The target is bacterial 5-hydroxyisourate hydrolase.

Target sequence: MMSKLTTHVLDTMRGIPAAGLVIDLYRQAKDGTFRKLSSHATNADGRVDTPLLEGKTFRTGTYRLVFHAGSYLEPQGGSDFLDQIPIDFIISDPSRHTHVPLLLSAYGYSTYRGS

Starting nanobody, numbered sequentially along the chain: EVQLVESGGGLVQPGGSLRLSCAASGFRLRYYAMSWVRQAPGKGLEWIGRIDVSGTISYNPSLKSLVTISRDNSKNTLYLQMNSLRAEDTATYYCARGGNLYYYVPPSNLGALDYWGQGTTVTVSS

Structure prediction before any mutation:
């Protein structure tokens, strides 16, 4: 199985990749609570050097990515609005790649299932 | 202005424990990686550990069994709990804030730290 979970964070206000943005990954347990699997930071290209999930860990389930937008924005003059951005999503077919990017500005964001 | 003030140092007997505090002002602790570093008399700087914005803690493997890092974001304060202290743990202990480039280097790289406290001295002696 070669499919994996990836992300890409773009700073749309500045027109650059969001480097150094911390991302936490969670998986939902049977009791409905989310358990943290890992924590990452984006590289200079706004990507994570190691896939968020791959191999045995890339399996069906409900997951949460938490993007630490406030920490990223704080040195740039800060955001008095966005702090953490949780995105819950489902992996239903682990034979296919799952890409969950974030388009980020100081007062807004977008996400979608990319390719 | 960014300020870091360590406290809680002093004289302790071998086998004893201390909790050091690092009060931060001029910035929100929750938004930065924070590290503890020590310097024994006549020695170089030794990285102790780091807590990042997600709460993930990395420790110097040689000190991992002796120390615990925590923080209280509501008090803007970082802590270092030290147990089973030995004479070789005699040092000045510093807290320091991670800069913009901390994600490019390992947690043990002290060059990524942009602001330092003045330090608090711990003396382990019988």
């Amino acid at each position: 199985m070669m499919s994996k979970l990836t992300t890409h964070v773009l700073d749309t206000m500045r027109g650059i990749p969001a480097a150094g943005l911390v991302i936490d990954l969670y998986r939902q347990a049977k009791d409905g609570t989310f358990r943290k699997l890992s924590s990452h930071a984006t590289n200079a290209d706004g990507r994570v050097d190691t896939p968020l999930l791959e191999g045995k860990t890339f399996r069906t389930g409900t997951y949460r990515l938490v993007f630490h937008a406030g920490s990223y924005l704080e040195p740039q003059g800060g955001s008095d609005f966005l702090d953490q951005i949780p995105i819950d999503f489902i992996i239903s077919d682990p034979s296919r790649h799952t890409h969950v990017p974030l388009l980020l500005s100081a007062y807004g964001y977008s996400t979608y299932r990319g390719s | 202005e960014v300020q870091l003030v360590e406290s809680g140092g002093g004289l302790v007997q071998p086998g004893g424990s201390l909790r050091l505090s690092c009060a931060a002002s001029g910035f929100r602790l929750r938004y930065y990686a924070m590290s503890w570093v020590r310097q024994a008399p006549g020695k170089g700087l030794e990285w102790i550990g780091r807590i990042d914005v997600s709460g993930t803690i990395s420790y110097n493997p040689s000190l991992k069994s002796l120390v615990t890092i925590s923080r209280d974001n509501s008090k803007n304060t970082l802590y270092l709990q030290m147990n089973s202290l030995r004479a070789e743990d005699t040092a000045t202990y510093y807290c320091a804030r991670g800069g913009n480039l901390y994600y490019y280097v390992p947690p043990s790289n002290l060059g990524a730290l942009d602001y330092w406290g003045q330090g608090t001295t711990v003396t382990v002696s019988s």

All structures and changes in binding described here are computed predictions rather than measurements.

The first variant changes tyrosine 102 to glycine in the binder's CDR3, and the model indicates a stronger interface. The tyrosine only grazes target Val22, whereas the glycine forms a backbone-to-backbone hydrogen bond with target Gly20. Removing the ring probably lets the loop approach this strand. Binder Asn100 gains hydrogen bonds to target Ser71 and binder Leu101 settles against Gly20, although binder Arg28 loses its salt bridge to target Glu74. This variant becomes the incumbent, the best design so far and the basis for further edits.

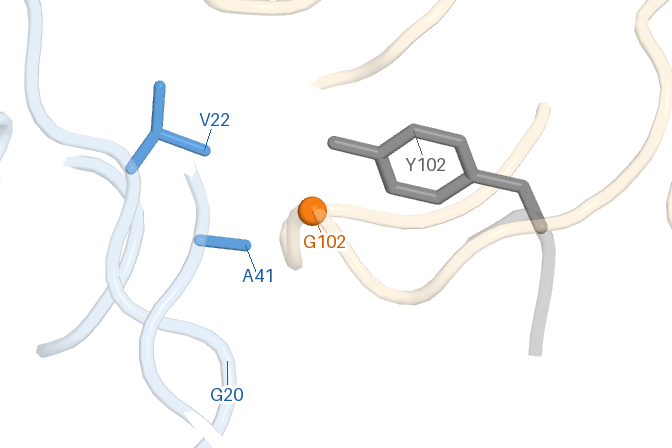
Tyrosine 102 to glycine near target Gly20, Val22 and Ala41, with the old binder laid onto the new pose (old side chain gray, new residue orange, target blue). Throughout, dashed lines are the polar contacts of just the one model drawn; only those that persist from model to model count as bonds in the text.

When tyrosine 104 is changed to asparagine in CDR3, predicted affinity falls. The tyrosine has no stable contact in the incumbent, and the asparagine merely brushes target Asp49. The recently gained contacts of binder Asn100 and Leu101 disappear, suggesting that the edit alters how the rest of the loop sits. It is set aside.

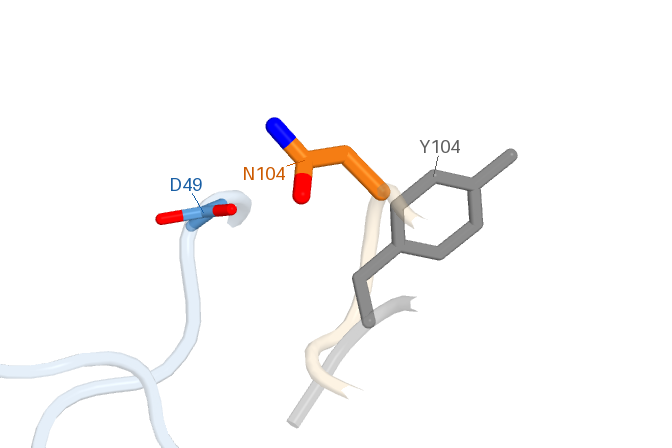
Tyrosine 104 to asparagine near target Asp49, with the old binder laid onto the new pose.

For binding, the combination of tyrosine 31 to glutamine, leucine 101 to threonine and glycine 102 to tyrosine is predicted to be highly detrimental. The model cannot place this variant reliably. In the incumbent, Tyr31 of CDR1 lies against target Gly70, Ser71, Glu74 and Asp83 and hydrogen bonds to Ser71 and Asp83, while binder Leu101 touches target Gly20 and Tyr72. Smaller polar side chains and renewed bulk at 102 could each do harm, but their effects cannot be separated.

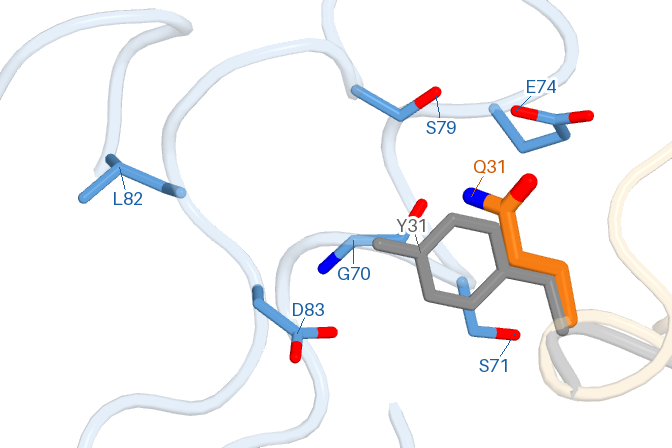
Tyrosine 31 to glutamine near target Gly70, Ser71, Glu74 and Asp83, overlaid on the earlier design's pose.

Together, valine 53 to isoleucine in CDR2 and asparagine 100 to proline and tyrosine 104 to asparagine in CDR3 are expected to strengthen the complex. The larger Ile53 keeps the valine's packing against target Val22 and His68. Pro100 rests on target Gly20, giving up the asparagine's contacts with target Ser71 and Pro75, and Asn104 now lies against target Ala41 and hydrogen bonds to its backbone.

The pose shifts, and target Lys36 gains a salt bridge with binder Asp52 and hydrogen bonds with the side chains of binder Ser54 and Thr56. The binder loses the Ser54 backbone bond to that lysine, the Tyr31 bond to target Asp83 and the packing of Tyr32 against target Glu74. Asn104 is unfavorable alone, so its effect may depend on its companions. All three edits pass into the new incumbent.

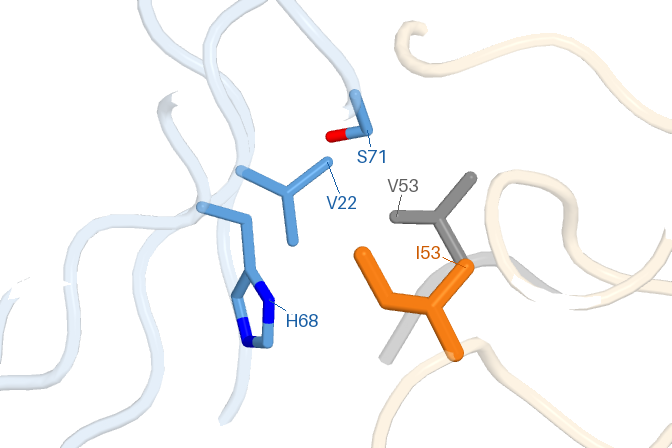
Valine 53 to isoleucine beside target Val22, His68 and Ser71.

Assessed with serine 54 to tyrosine in CDR2, the binder is predicted to fall far behind the incumbent. The small serine hydroxyl hydrogen bonds to target Lys36, whereas the tyrosine variant has no dependable binding mode. A phenol ring may be too bulky to keep that arrangement.

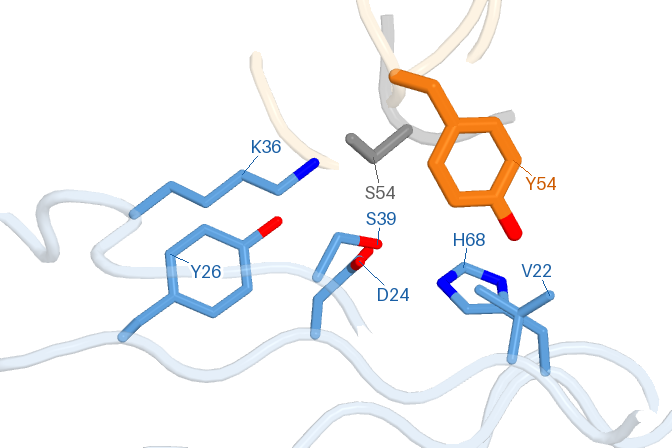
Serine 54 to tyrosine among target Asp24, Tyr26, Lys36 and Ser39.

According to the model, tyrosine 103 to methionine in CDR3 greatly weakens the interface. The tyrosine spans target Val22, Ser39 and His40, but methionine retains only Val22. A flexible chain probably covers these strands less well than a flat ring. Despite new CDR1 contacts, the binder also loses the Asp52 salt bridge, the Pro100 packing and the Asn104 hydrogen bond.

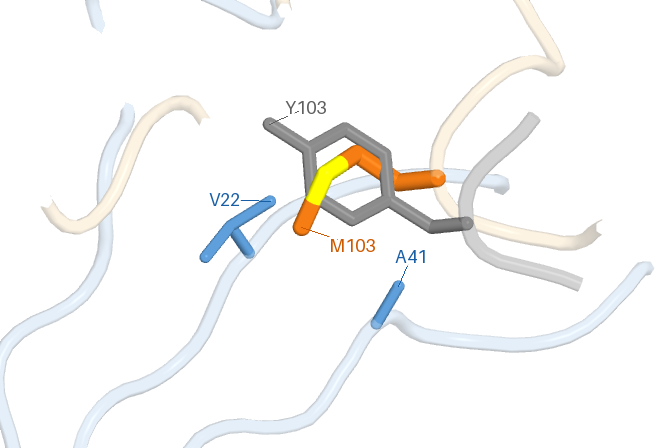
Tyrosine 103 to methionine near target Val22 and Ala41, with the old binder laid onto the new pose.

When arginine 30 to serine, glycine 99 to asparagine and proline 100 to asparagine are introduced together, computed affinity drops. In CDR1, Ser30 offers nothing in place of the arginine's salt bridge with target Asp83. In CDR3, position 99 has no lasting contact before or after, and Asn100 exchanges packing against target Gly20 for a hydrogen bond to target Ser71. New hydrogen bonds from binder Arg28 and Tyr31 apparently fail to compensate, and the incumbent stands.

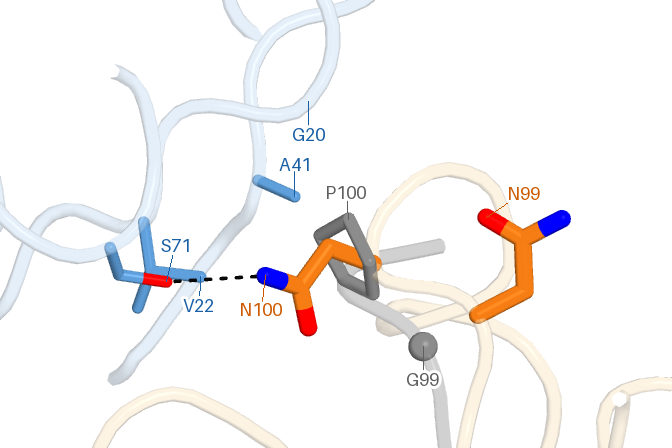
Proline 100 to asparagine and glycine 99 to asparagine near target Gly20, Val22, Ala41 and Ser71.

For modelled binding, serine 54 to lysine is strongly detrimental, and no reliable pose emerges. The edit replaces a hydrogen-bond partner of target Lys36 with a long side chain that shares its positive charge. Repulsion is plausible, although the similar result with uncharged tyrosine suggests that size matters too.

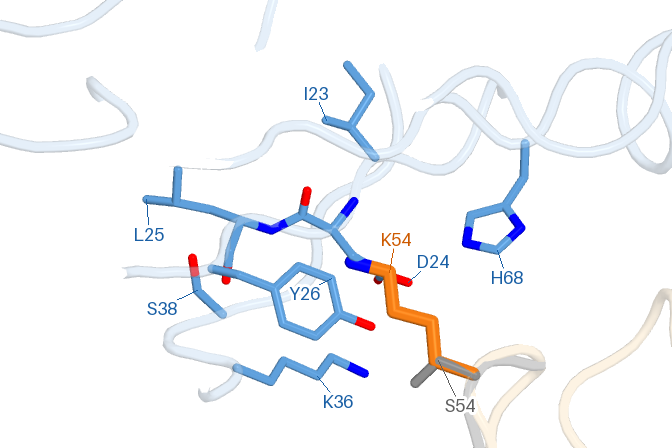
Serine 54 to lysine near target Asp24, Tyr26 and Lys36, overlaid on the earlier design's pose.

Combining arginine 30 to tyrosine, serine 54 to asparagine and tyrosine 103 to phenylalanine is expected to weaken the complex severely. The edits touch all three CDRs, altering the partners of target Asp83, Lys36 and the patch around Val22 at once. With no trustworthy structure for the variant, the contacts cannot show which edit is responsible.

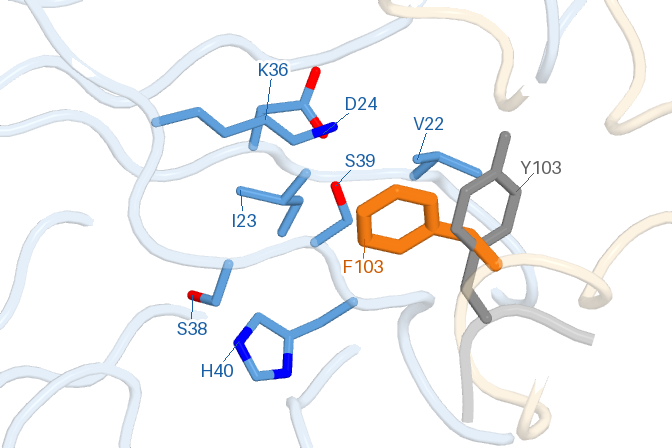
Tyrosine 103 to phenylalanine near target Val22, Ser39 and His40, overlaid on the earlier design's pose.

Evaluated with arginine 30 to asparagine, tyrosine 31 to lysine and asparagine 104 to arginine, the binder is predicted to underperform the incumbent by a wide margin. Its placement is uncertain. The edits remove the charge that pairs with target Asp83, the ring that rests on the target helix at Gly70, Ser71 and Glu74, and the amide that bonds to target Ala41. Any of these losses could contribute.

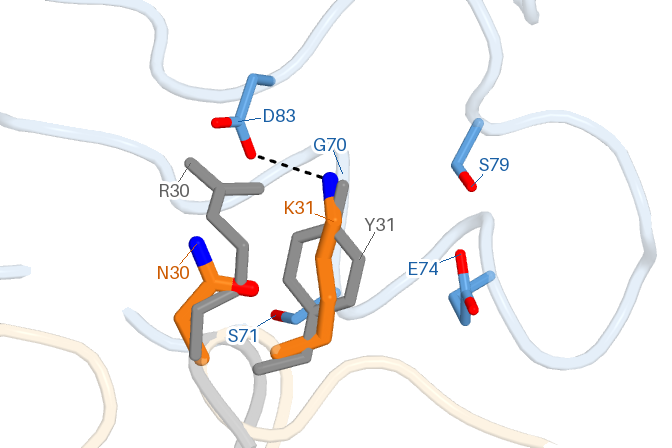
Tyrosine 31 to lysine and arginine 30 to asparagine near target Gly70, Ser71, Glu74 and Asp83.

In the model, tyrosine 103 to lysine weakens the interface sharply and leaves no convincing pose. A flexible, charged side chain is probably a poor substitute for the ring that covers target Val22, Ser39 and His40, since burying a charge against valine is costly.

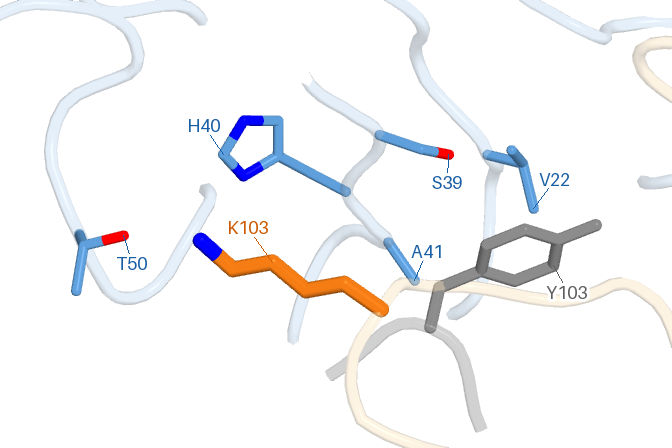
Lysine in place of tyrosine 103, beside target Val22, Ser39, His40 and Ala41.

When isoleucine 53 is changed to glutamine, predicted affinity falls steeply. The glutamine still touches target Val22 but loses target His68, and binder Asp52, Ser54 and Thr56 all lose their bonds to target Lys36, although CDR1 gains hydrogen bonds. A branched hydrophobic residue here seems to hold CDR2 where its polar groups can reach the lysine.

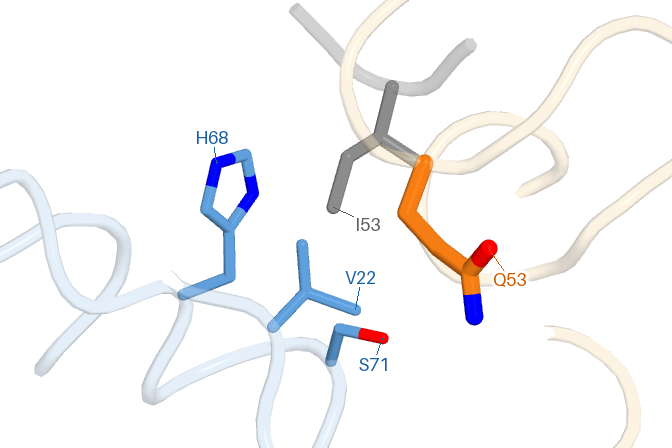
Isoleucine 53 to glutamine beside target Val22, His68 and Ser71.

For binding to the target, arginine 30 to tyrosine on its own is predicted to be beneficial. The salt bridge with target Asp83 gives way to a hydrogen bond and packing against the same loop residue, and the backbone of binder Tyr31 regains its bond to target Ser71. A ring bearing a hydroxyl appears to suit this site better than a positive charge. The edit enters the incumbent, and its result suggests that the earlier combination containing it suffers from the edits at 54 or 103.

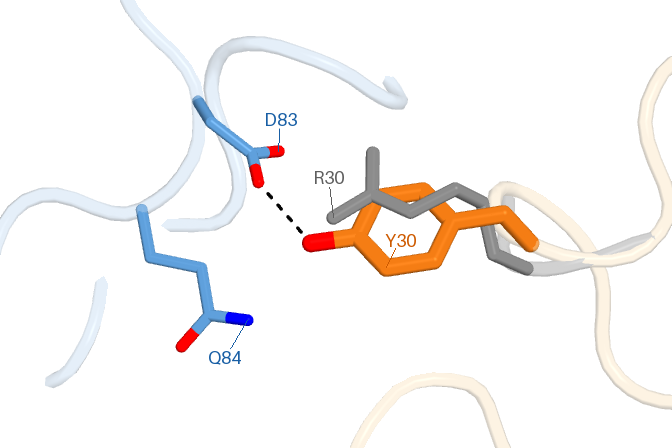
Arginine 30 to tyrosine beside target Asp83 and Gln84.

Changing tyrosine 103 to histidine is expected to weaken the complex. The smaller ring keeps target Val22 but no longer reaches target Ser39 or His40. Binder Tyr30 loses its hold on target Asp83 and binder Asp52 its salt bridge, while other CDR1 residues gain contacts. The penalty is milder than for methionine or lysine, perhaps because histidine is both aromatic and polar.

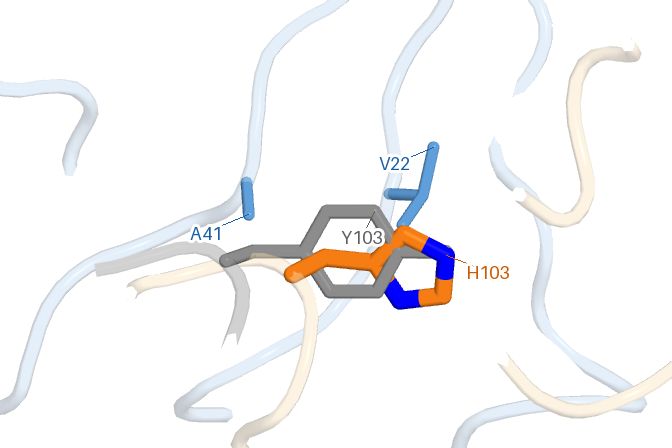
Tyrosine 103 to histidine near target Val22 and Ala41, with the old binder laid onto the new pose.

Assessed with asparagine 104 to tyrosine, which restores the starting residue, the binder ranks far below the incumbent in predicted binding and cannot be positioned with confidence. The compact amide that fits against target Ala41 and bonds to its backbone is gone. The preference is the opposite of that in the second variant, possibly because the shifted pose leaves little room for a ring.

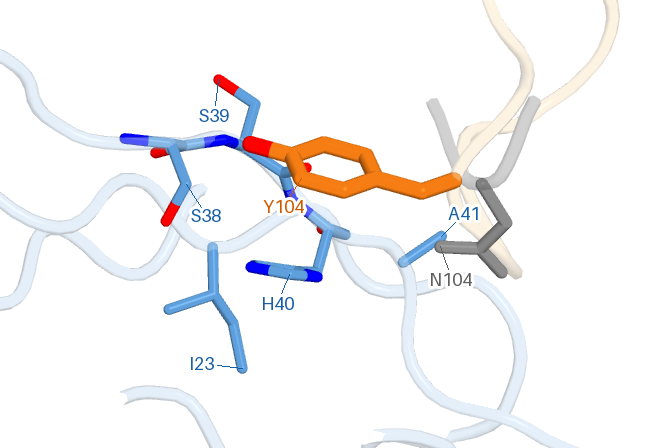
Asparagine 104 to tyrosine near target Ser39, His40 and Ala41, overlaid on the earlier design's pose.

The model indicates that tyrosine 103 to phenylalanine, made alone, greatly weakens the interface. Phenylalanine still covers target Val22, Ser39 and His40 and adds Ala41, so local packing does not explain the result. Elsewhere some contacts form, but binder Tyr30 separates from target Asp83 and binder Asp52 loses its salt bridge. The tyrosine hydroxyl may help set the binder's orientation, although it shows no steady hydrogen bond to the target.

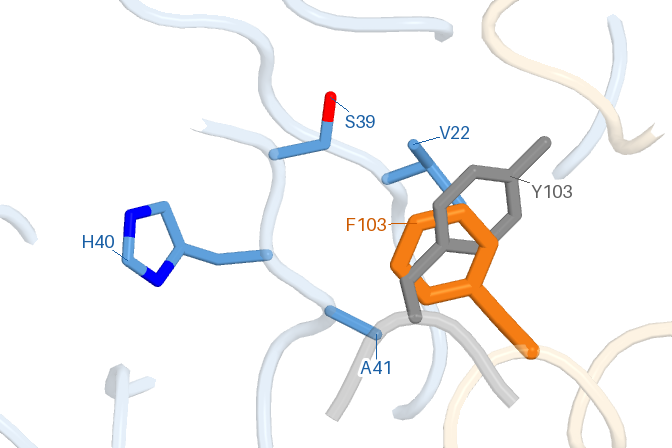
Tyrosine 103 to phenylalanine beside target Val22, Ser39, His40 and Ala41.

The best design overall is the thirteenth variant, which carries arginine 30 to tyrosine, valine 53 to isoleucine, asparagine 100 to proline, tyrosine 102 to glycine and tyrosine 104 to asparagine. Its predicted binding is far better than that of the starting nanobody, and its interface is modelled with moderate confidence.

Final sequence: EVQLVESGGGLVQPGGSLRLSCAASGFRLYYYAMSWVRQAPGKGLEWIGRIDISGTISYNPSLKSLVTISRDNSKNTLYLQMNSLRAEDTATYYCARGGPLGYNVPPSNLGALDYWGQGTTVTVSS

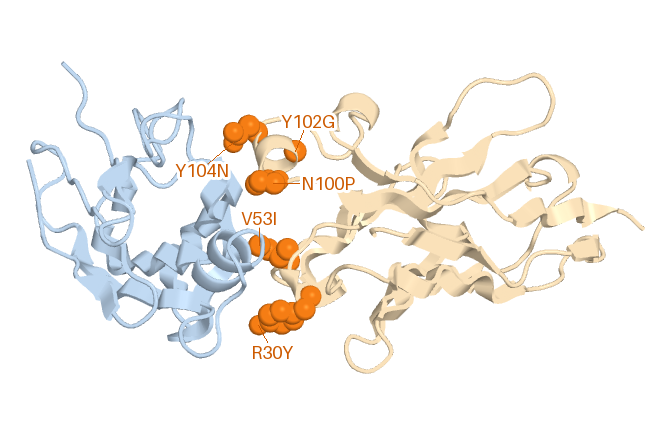
The whole final complex, with the target pale blue, the binder pale orange and side chains that differ from the start as orange spheres.

Against this target, the predictions favor a binder that engages all three CDRs. In CDR1 they favor tyrosines at 30 and 31, the first against target Asp83 and the second on the target helix bearing Gly70, Ser71 and Glu74. In CDR2 they favor a branched hydrophobic residue at 53 over target Val22 and His68, with acidic Asp52 and the small hydroxyl residues Ser54 and Thr56 gathered around target Lys36. In CDR3 they favor glycine at 102 and tyrosine at 103 across target Val22, Ser39 and His40. Asparagine at 104, against target Ala41, is preferred once Ile53 and Pro100 are present. That proline rests on target Gly20, though its own contribution is never isolated.

The predictions argue against glutamine at 53, bulky or positively charged residues at 54, a return to tyrosine at 104 in the final setting, and every tested replacement for Tyr103, even phenylalanine. They also discourage trading away the contacts with target Lys36, since each variant that breaks the salt bridge there fares worse despite gains elsewhere.